Scientist: The target is phosphoglycolate phosphatase from an Oligoflexia bacterium: MRYDSIIFDLDGTLWDMSSSEDMYPGVGLGLQMLARKHPLYIVSNCPKGYIEKFYRISGLGLLFKDQECYGNTGEMKAHNIKLVIERNQLKRPIYVGDTVGDGRAARACGIPFVHVRYGYALEAECEFAAQSFEEVVGYLLIP

The starting minibinder is: MEEEFKEVLKEVADILKKAGKEEEAREVILDAENGDLSIYQKMIIAAKTFSLVVEIADEEEELVEEVRSLLKKISDLFQELMEEYEKEKR

Predicted starting complex, target first:
């Protein structure tokens, strides 16, 4: 496995805020497939309680081993990614997100970045650009 | 709650404009003036605006203190909306 763990942004990556209540197409099944092979995490710039709400609505909270957000720590995304990496002893994590800021945070942590192009930003420097969540899954499951 | 939601979003729009994010500011104003939003929709919008305002602190050091103050207001609004949503769900 090129990567041993997967850290996701939430809004614009897993959860489609523009449609109000739905995950992007393929996210539910894709997360279940990824969780069979890798530990999953969430790091987001959201307020406290928001990730837990996603878990309740989606029913997928048990797939994620840990999480962090700005609302909990008062710290920027790169700091929170580092916290998750350190406290879970992750060796080869990869970050999956949808904005230029997500890419900057991953770079600051020295980890690779998958950019999803169905979210809010259309261009970002990344290891892989995905047009769908199915492409994210395909990329991450390659040995 | 309606008045607080509207006023907080107007502050968000103001700081977005200061950060050069005019399109985002216009969208936030439309949400602030939308009288047909459910509690759930307001809750999601509050979380979205929280994330947008956090991004400003990452990009604009001159605005960091204003961002911090506003994030506290958005967080309080989000918590209140979440509590109201849980009441409606019963």
């Amino acid at each position: 496995m090129r990567y041993d763990s997967i850290i996701f942004d939430l809004d614009g990556t897993l959860w489609d805020m523009s449609s109000s209540e739905d995950m992007y197409p393929g996210v539910g099944l894709g997360l279940q497939m990824l969780a069979r092979k890798h530990p999953l995490y969430i790091v987001s710039n959201c307020p406290k309680g928001y990730i837990e709400k996603f878990y309740r609505i989606s029913g997928l909270g048990l797939l994620f081993k840990d999480q962090e957000c700005y609302g909990n720590t008062g710290e920027m995304k790169a700091h929170n990614i580092k916290l998750v990496i350190e406290r879970n002893q992750l060796k080869r994590p990869i970050y999956v997100g949808d904005t230029v800021g997500d890419g900057r945070a991953a770079r600051a942590c020295g980890i690779p970045f998958v950019h999803v192009r169905y979210g809010y930003a259309l261009e970002a420097e990344c290891e892989f650009a995905a047009q769908s969540f199915e492409e994210v899954v395909g990329y991450l499951l390659i040995p | 709650m309606e008045e607080e939601f509207k006023e907080v979003l107007k502050e968000v729009a103001d700081i977005l404009k200061k950060a050069g994010k005019e399109e985002e500011a216009r969208e936030v104003i439309l949400d602030a003036e939308n009288g047909d939003l459910s509690i759930y929709q307001k809750m999601i919008i509050a979380a979205k605006t929280f994330s947008l305002v956090v991004e400003i602190a990452d990009e604009e050091e001159e605005l960091v203190e204003e961002v911090r103050s506003l994030l506290k207001k958005i967080s309080d609004l989000f918590q209140e909306l979440m509590e109201e949503y849980e009441k409606e769900k019963r």

Colleague: All structures and binding effects here are computed predictions, not measurements.

Scientist: Is binding impaired by p.Phe50Ile?

Colleague: Yes, severely, in the prediction. On binder helix 3, Phe50 rests against the target's Asn45, Cys46, Pro47 and Tyr70. Isoleucine keeps only Pro47 and Tyr70, suggesting that this surface needs the broad ring.

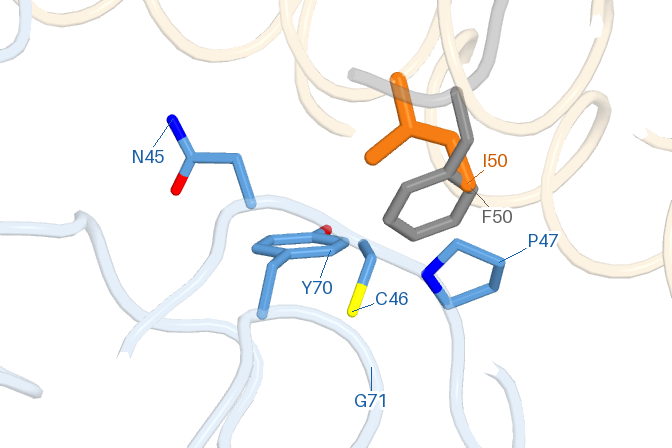
Close-up of p.Phe50Ile, old side chain gray and new orange, with target Asn45, Cys46, Pro47 and Tyr70 in blue. The close-ups each come from a single predicted structure, whose polar contacts are dashed; the text follows the consensus of the predictions, so the two can differ.

Scientist: Tighter or looser binding after p.Tyr40Arg/p.Phe50Arg?

Colleague: Much looser, as modelled. Both helix 3 rings become flexible, charged side chains, and no reliable bound arrangement emerges, so contacts cannot apportion the blame.

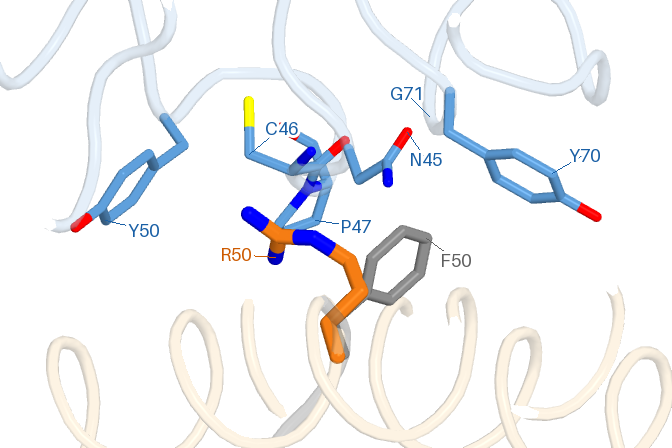
The p.Phe50Arg change, overlaid on the earlier pose, near target Asn45, Pro47 and Tyr70.

Scientist: Describe the predicted binding consequence of p.Glu86Leu.

Colleague: Decline. Glu86, on binder helix 4, forms salt bridges with target Lys53 and Arg56. Leucine still touches Arg56, but offers no negative charge, which probably explains the loss.

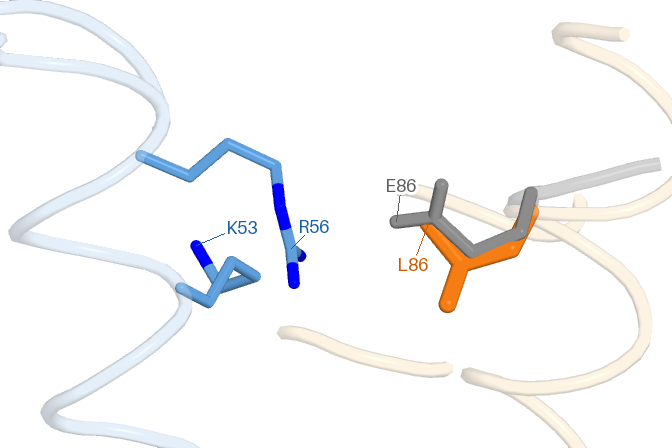
The p.Glu86Leu change beside target Lys53 and Arg56.

Scientist: Characterise the effect of p.Glu55Asp/p.Phe78Tyr.

Colleague: Unfavourable: predicted binding suffers. Binder position 55 still grazes target Asn45, and the ring at 78, on helix 4, still meets target Pro47 and Tyr50. Elsewhere, binder Ser51 loses its hydrogen bond to the Asn45 backbone, and Glu59 its salt bridge to target Arg104. Either change could be responsible.

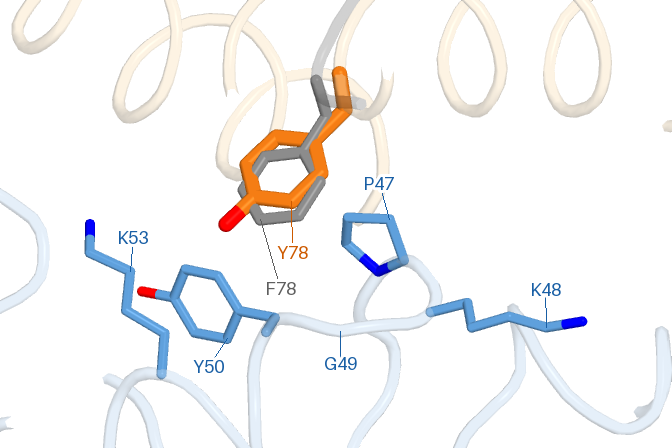
The p.Phe78Tyr change beside target Pro47 and Tyr50.

Scientist: Is p.Glu27Gln/p.Tyr40Asn a stronger binder than the working design, or a weaker one?

Colleague: Neither; it is predicted to bind about equally. Binder position 27, on helix 2, has no lasting target contact. Tyr40 hydrogen-bonds to the target's Ser20 backbone and leans on its Glu21 and Ile57. Asn40 instead hydrogen-bonds to target Glu21 and Lys53, while binder Ser51 loses its backbone bond, apparently an even trade.

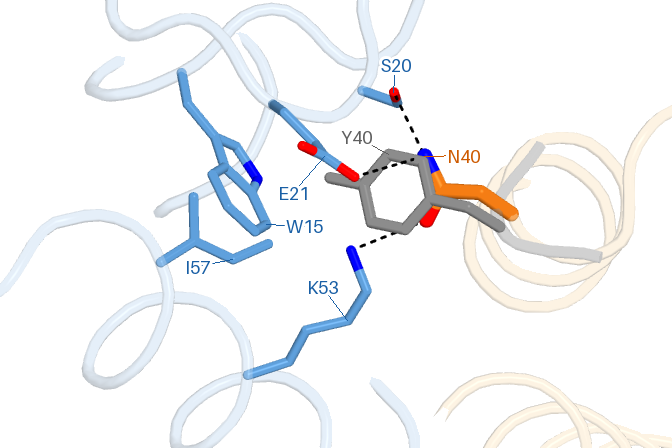
The p.Tyr40Asn change among target Ser20, Glu21, Lys53 and Ile57.

Scientist: Does p.Gln79Asn leave binding better or worse?

Colleague: Worse, by prediction. Either amide on helix 4 hydrogen-bonds to the target's Lys48 backbone, and binder Met82 gains contact with target Lys53. The contacts don't explain this decline.

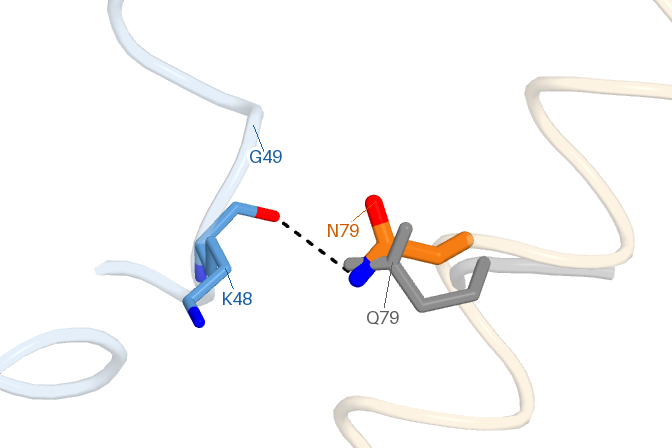
The p.Gln79Asn change beside target Lys48 and Gly49.

Scientist: Is binding impaired by p.Tyr40Asn/p.Ser51Gln?

Colleague: Not at all; predicted binding is enhanced, and both changes enter the working design. On helix 3, Gln51 trades serine's backbone bond for a hydrogen bond to target Asp11, while lying against Asn45 and Cys46. Asn40 again bonds to target Glu21 and Lys53, and binder Gln41 and Ile44 pick up target Ser19. Since the earlier step with Asn40 is neutral, glutamine's longer reach plausibly helps, though it isn't tested alone.

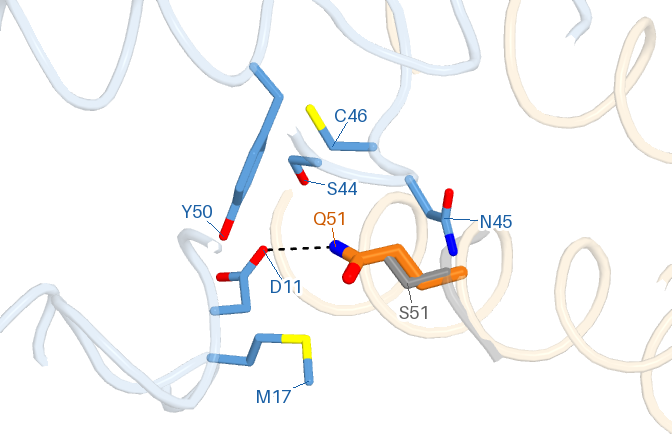
The p.Ser51Gln change near target Asp11, Asn45 and Cys46.

Scientist: Tighter or looser after p.Leu52Ile?

Colleague: Neither, really, as computed. This helix 3 position doesn't steadily engage the target with either side chain. Leucine stays.

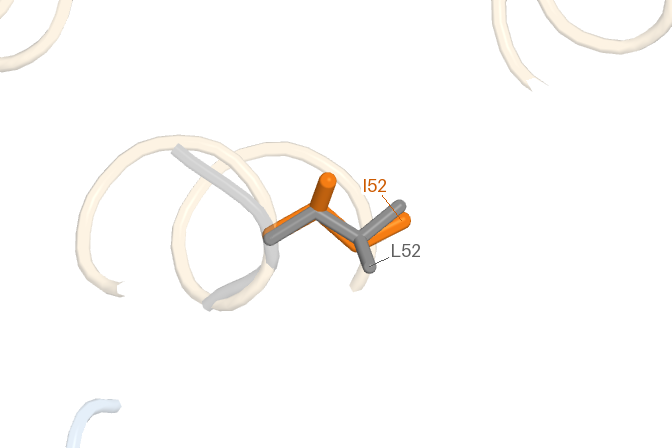
The p.Leu52Ile change, with no target residue close enough to draw.

Scientist: A verdict on the expected effect of p.Glu7Ala?

Colleague: None. Neither glutamate nor alanine makes lasting target contact from helix 1, and the change is not kept.

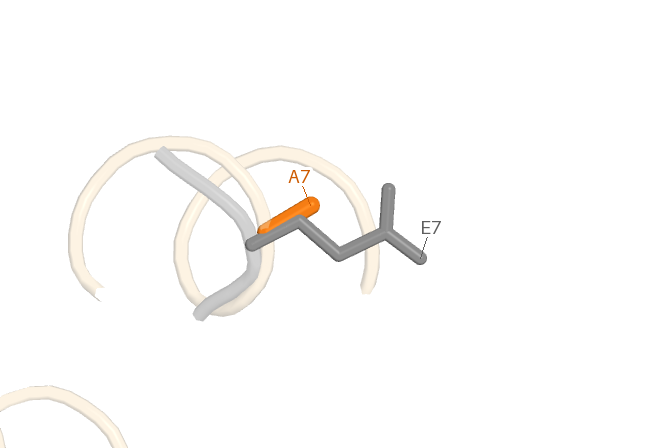
The p.Glu7Ala change, with no target residue in drawing range.

Scientist: Characterise the effect of p.Arg68Ser/p.Phe78Leu.

Colleague: Very unfavourable: modelled binding suffers greatly. On helix 4, Arg68 only brushes target Tyr70 and Gly74, whereas Phe78 sits against target Pro47 and Tyr50. With both replaced, the binder cannot be placed reliably.

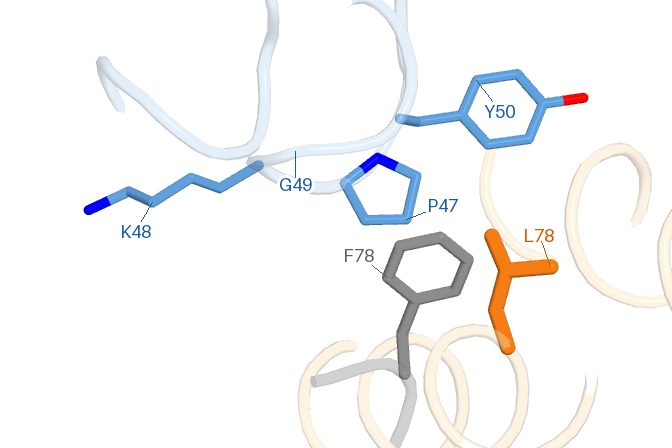
The p.Phe78Leu change near target Pro47 and Tyr50.

Scientist: Does p.Arg68Ser alone make a stronger binder or a weaker one?

Colleague: Neither; predicted binding is roughly equivalent, so Arg68 stays. Its glancing contacts disappear at little cost, as does binder Gln41's contact with target Ser19. That points to p.Phe78Leu as the damaging change in the previous step.

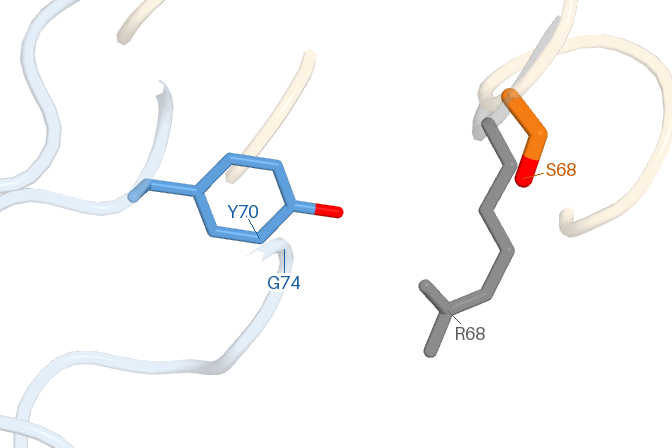
The p.Arg68Ser change beside target Tyr70 and Gly74.

Scientist: Tell me whether p.Phe50Val binds better or worse than the working design.

Colleague: Worse, as modelled. Of the ring's target partners, valine retains only Pro47, and binder Gln51 loses target Cys46. As with isoleucine, being hydrophobic seems insufficient without the ring's breadth.

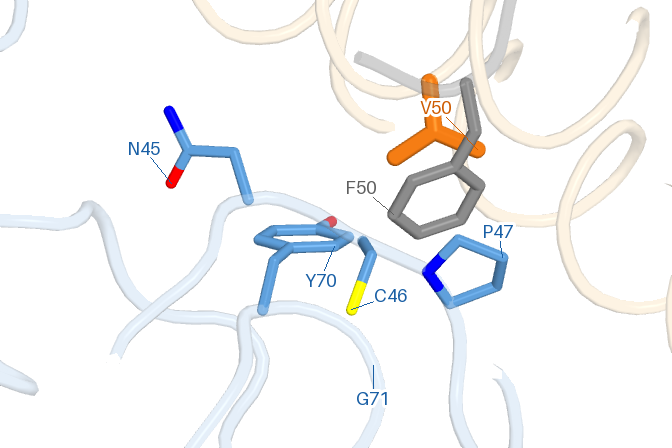
The p.Phe50Val change among target Asn45, Cys46, Pro47 and Tyr70.

Scientist: Is binding impaired by p.Asn40Ser/p.Gln51Asn?

Colleague: Yes, heavily, in the prediction. Ser40 merely skims target Glu21, and Asn51 target Asn45, so the hydrogen bonds to Glu21, Lys53 and Asp11 vanish. Both side chains remain polar but appear too short; their separate costs are unknown.

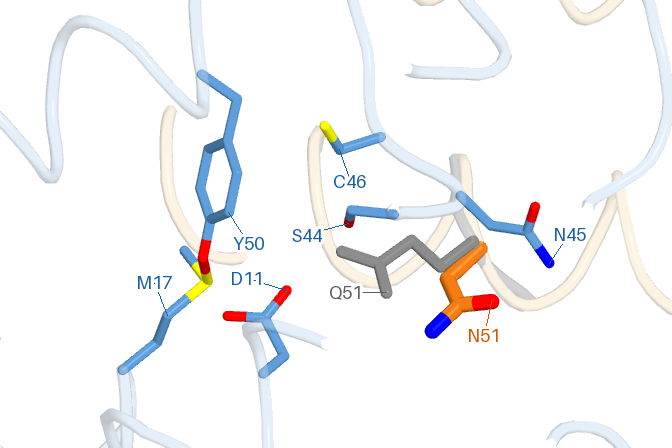
The p.Gln51Asn change near target Asp11, Asn45 and Cys46.

Scientist: Tighter or looser after p.Asp58Gly?

Colleague: Neither, really, by prediction. Glycine on helix 3 gives up a salt bridge with target Arg104 and most contact with target Met76, so these look dispensable. The working design keeps Asp58.

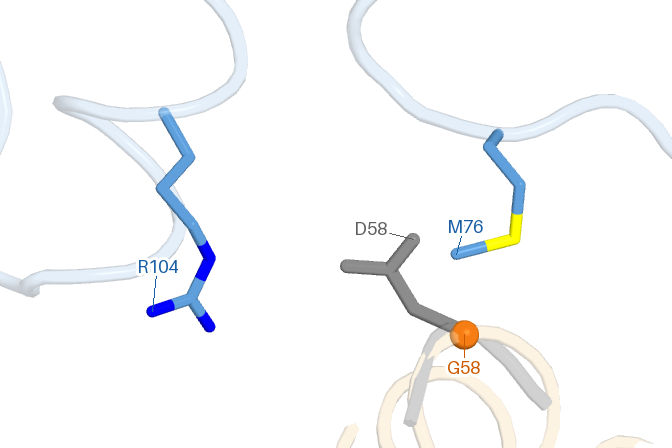
The p.Asp58Gly change beside target Met76 and Arg104.

Scientist: Sum up the predicted consequence of p.Ile44Leu/p.Phe78Leu.

Colleague: Decline, and a steep one. Ile44 on helix 3 lies along the target's Met17, Ser18, Ser19 and Glu21, but the variant has no trustworthy placement to compare. Losing the binder's Phe78 ring is again suspect, while the effect of Leu44 remains unresolved.

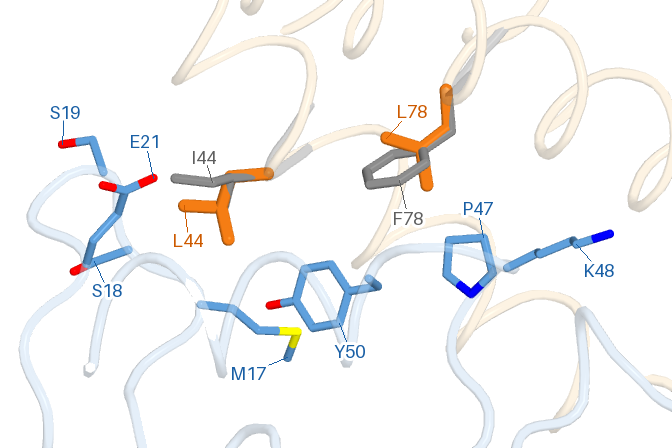
The p.Ile44Leu/p.Phe78Leu variant, overlaid on the earlier pose, near target Met17, Glu21, Pro47 and Tyr50.

Scientist: Characterise the effect of p.Phe78Pro.

Colleague: Strongly unfavourable for predicted binding. Proline keeps target Pro47 but loses Tyr50, and binder Asn40 loses its bond to target Glu21. Besides removing the ring, proline may distort helix 4, since it cannot donate a backbone hydrogen bond.

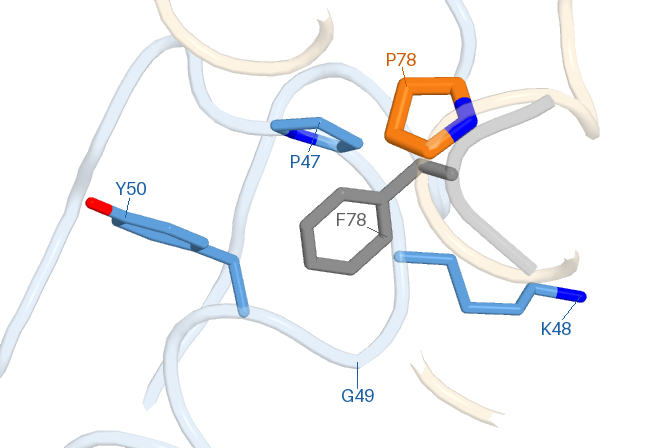
The p.Phe78Pro change beside target Pro47 and Tyr50.

Scientist: Which describes p.Gln41Leu/p.Ala47Phe: a stronger binder or a weaker one?

Colleague: A far weaker one, as computed. On helix 3, Leu41 loses target Ser19, while Phe47 keeps alanine's contacts with target Pro47 and Tyr50 and adds Asp11. Despite other new contacts, binder Asn40 loses its hydrogen bonds and Met43 leaves target Lys53. The bulky ring may shift the helix, but neither change is isolated.

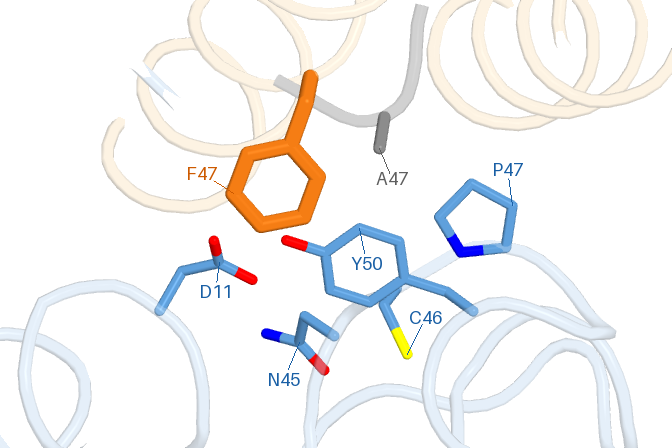
The p.Ala47Phe change near target Asp11, Pro47 and Tyr50.

Scientist: Does p.Ser75Asn leave binding better or worse?

Colleague: Better, in the prediction, and the change is kept. Ser75 on helix 4 has no stable target partner. Asparagine hydrogen-bonds to the backbone of target Lys48 and Gly71 and nestles against Gly71, while binder Gln79 adds packing against that lysine. The longer amide seems to bridge a gap, outweighing the contacts binder Gln41 and Ile44 lose with target Ser19 and Met17, respectively.

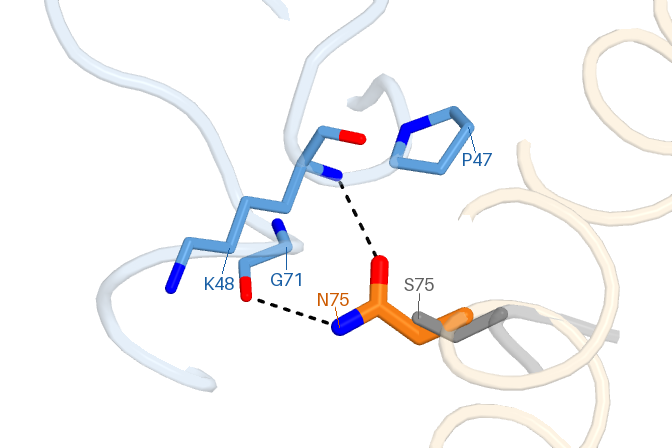
The p.Ser75Asn change beside target Pro47, Lys48 and Gly71.

Scientist: Which design is best overall?

Colleague: The one carrying p.Tyr40Asn/p.Ser51Gln/p.Ser75Asn, predicted to bind far better than the start: MEEEFKEVLKEVADILKKAGKEEEAREVILDAENGDLSINQKMIIAAKTFQLVVEIADEEEELVEEVRSLLKKINDLFQELMEEYEKEKR

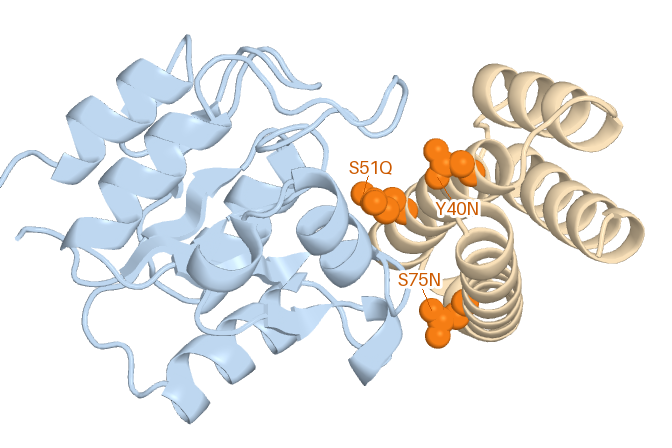
The whole final complex, target pale blue and binder pale orange, with side chains that differ from the start as orange spheres.

Scientist: So what does this target want from a binder?

Colleague: The predictions favour phenylalanines at binder positions 50 and 78, on helices 3 and 4, covering the target's loop from Asn45 to Pro47 and its Tyr50 and Tyr70. Around them, they favour amides of sufficient reach: Asn40 for target Glu21 and Lys53, Gln51 for target Asp11, and Asn75 and Gln79 for the target backbone. Binder Glu86 supplies a negative charge opposite target Arg56, whereas positions 7, 52, 58 and 68 tolerate the changes tried.

They argue against replacing either phenylalanine, shortening Gln79 or making position 86 hydrophobic. Less certainly, because those changes come in pairs, they also discourage shorter side chains at binder positions 40 and 51, and bulk at 47.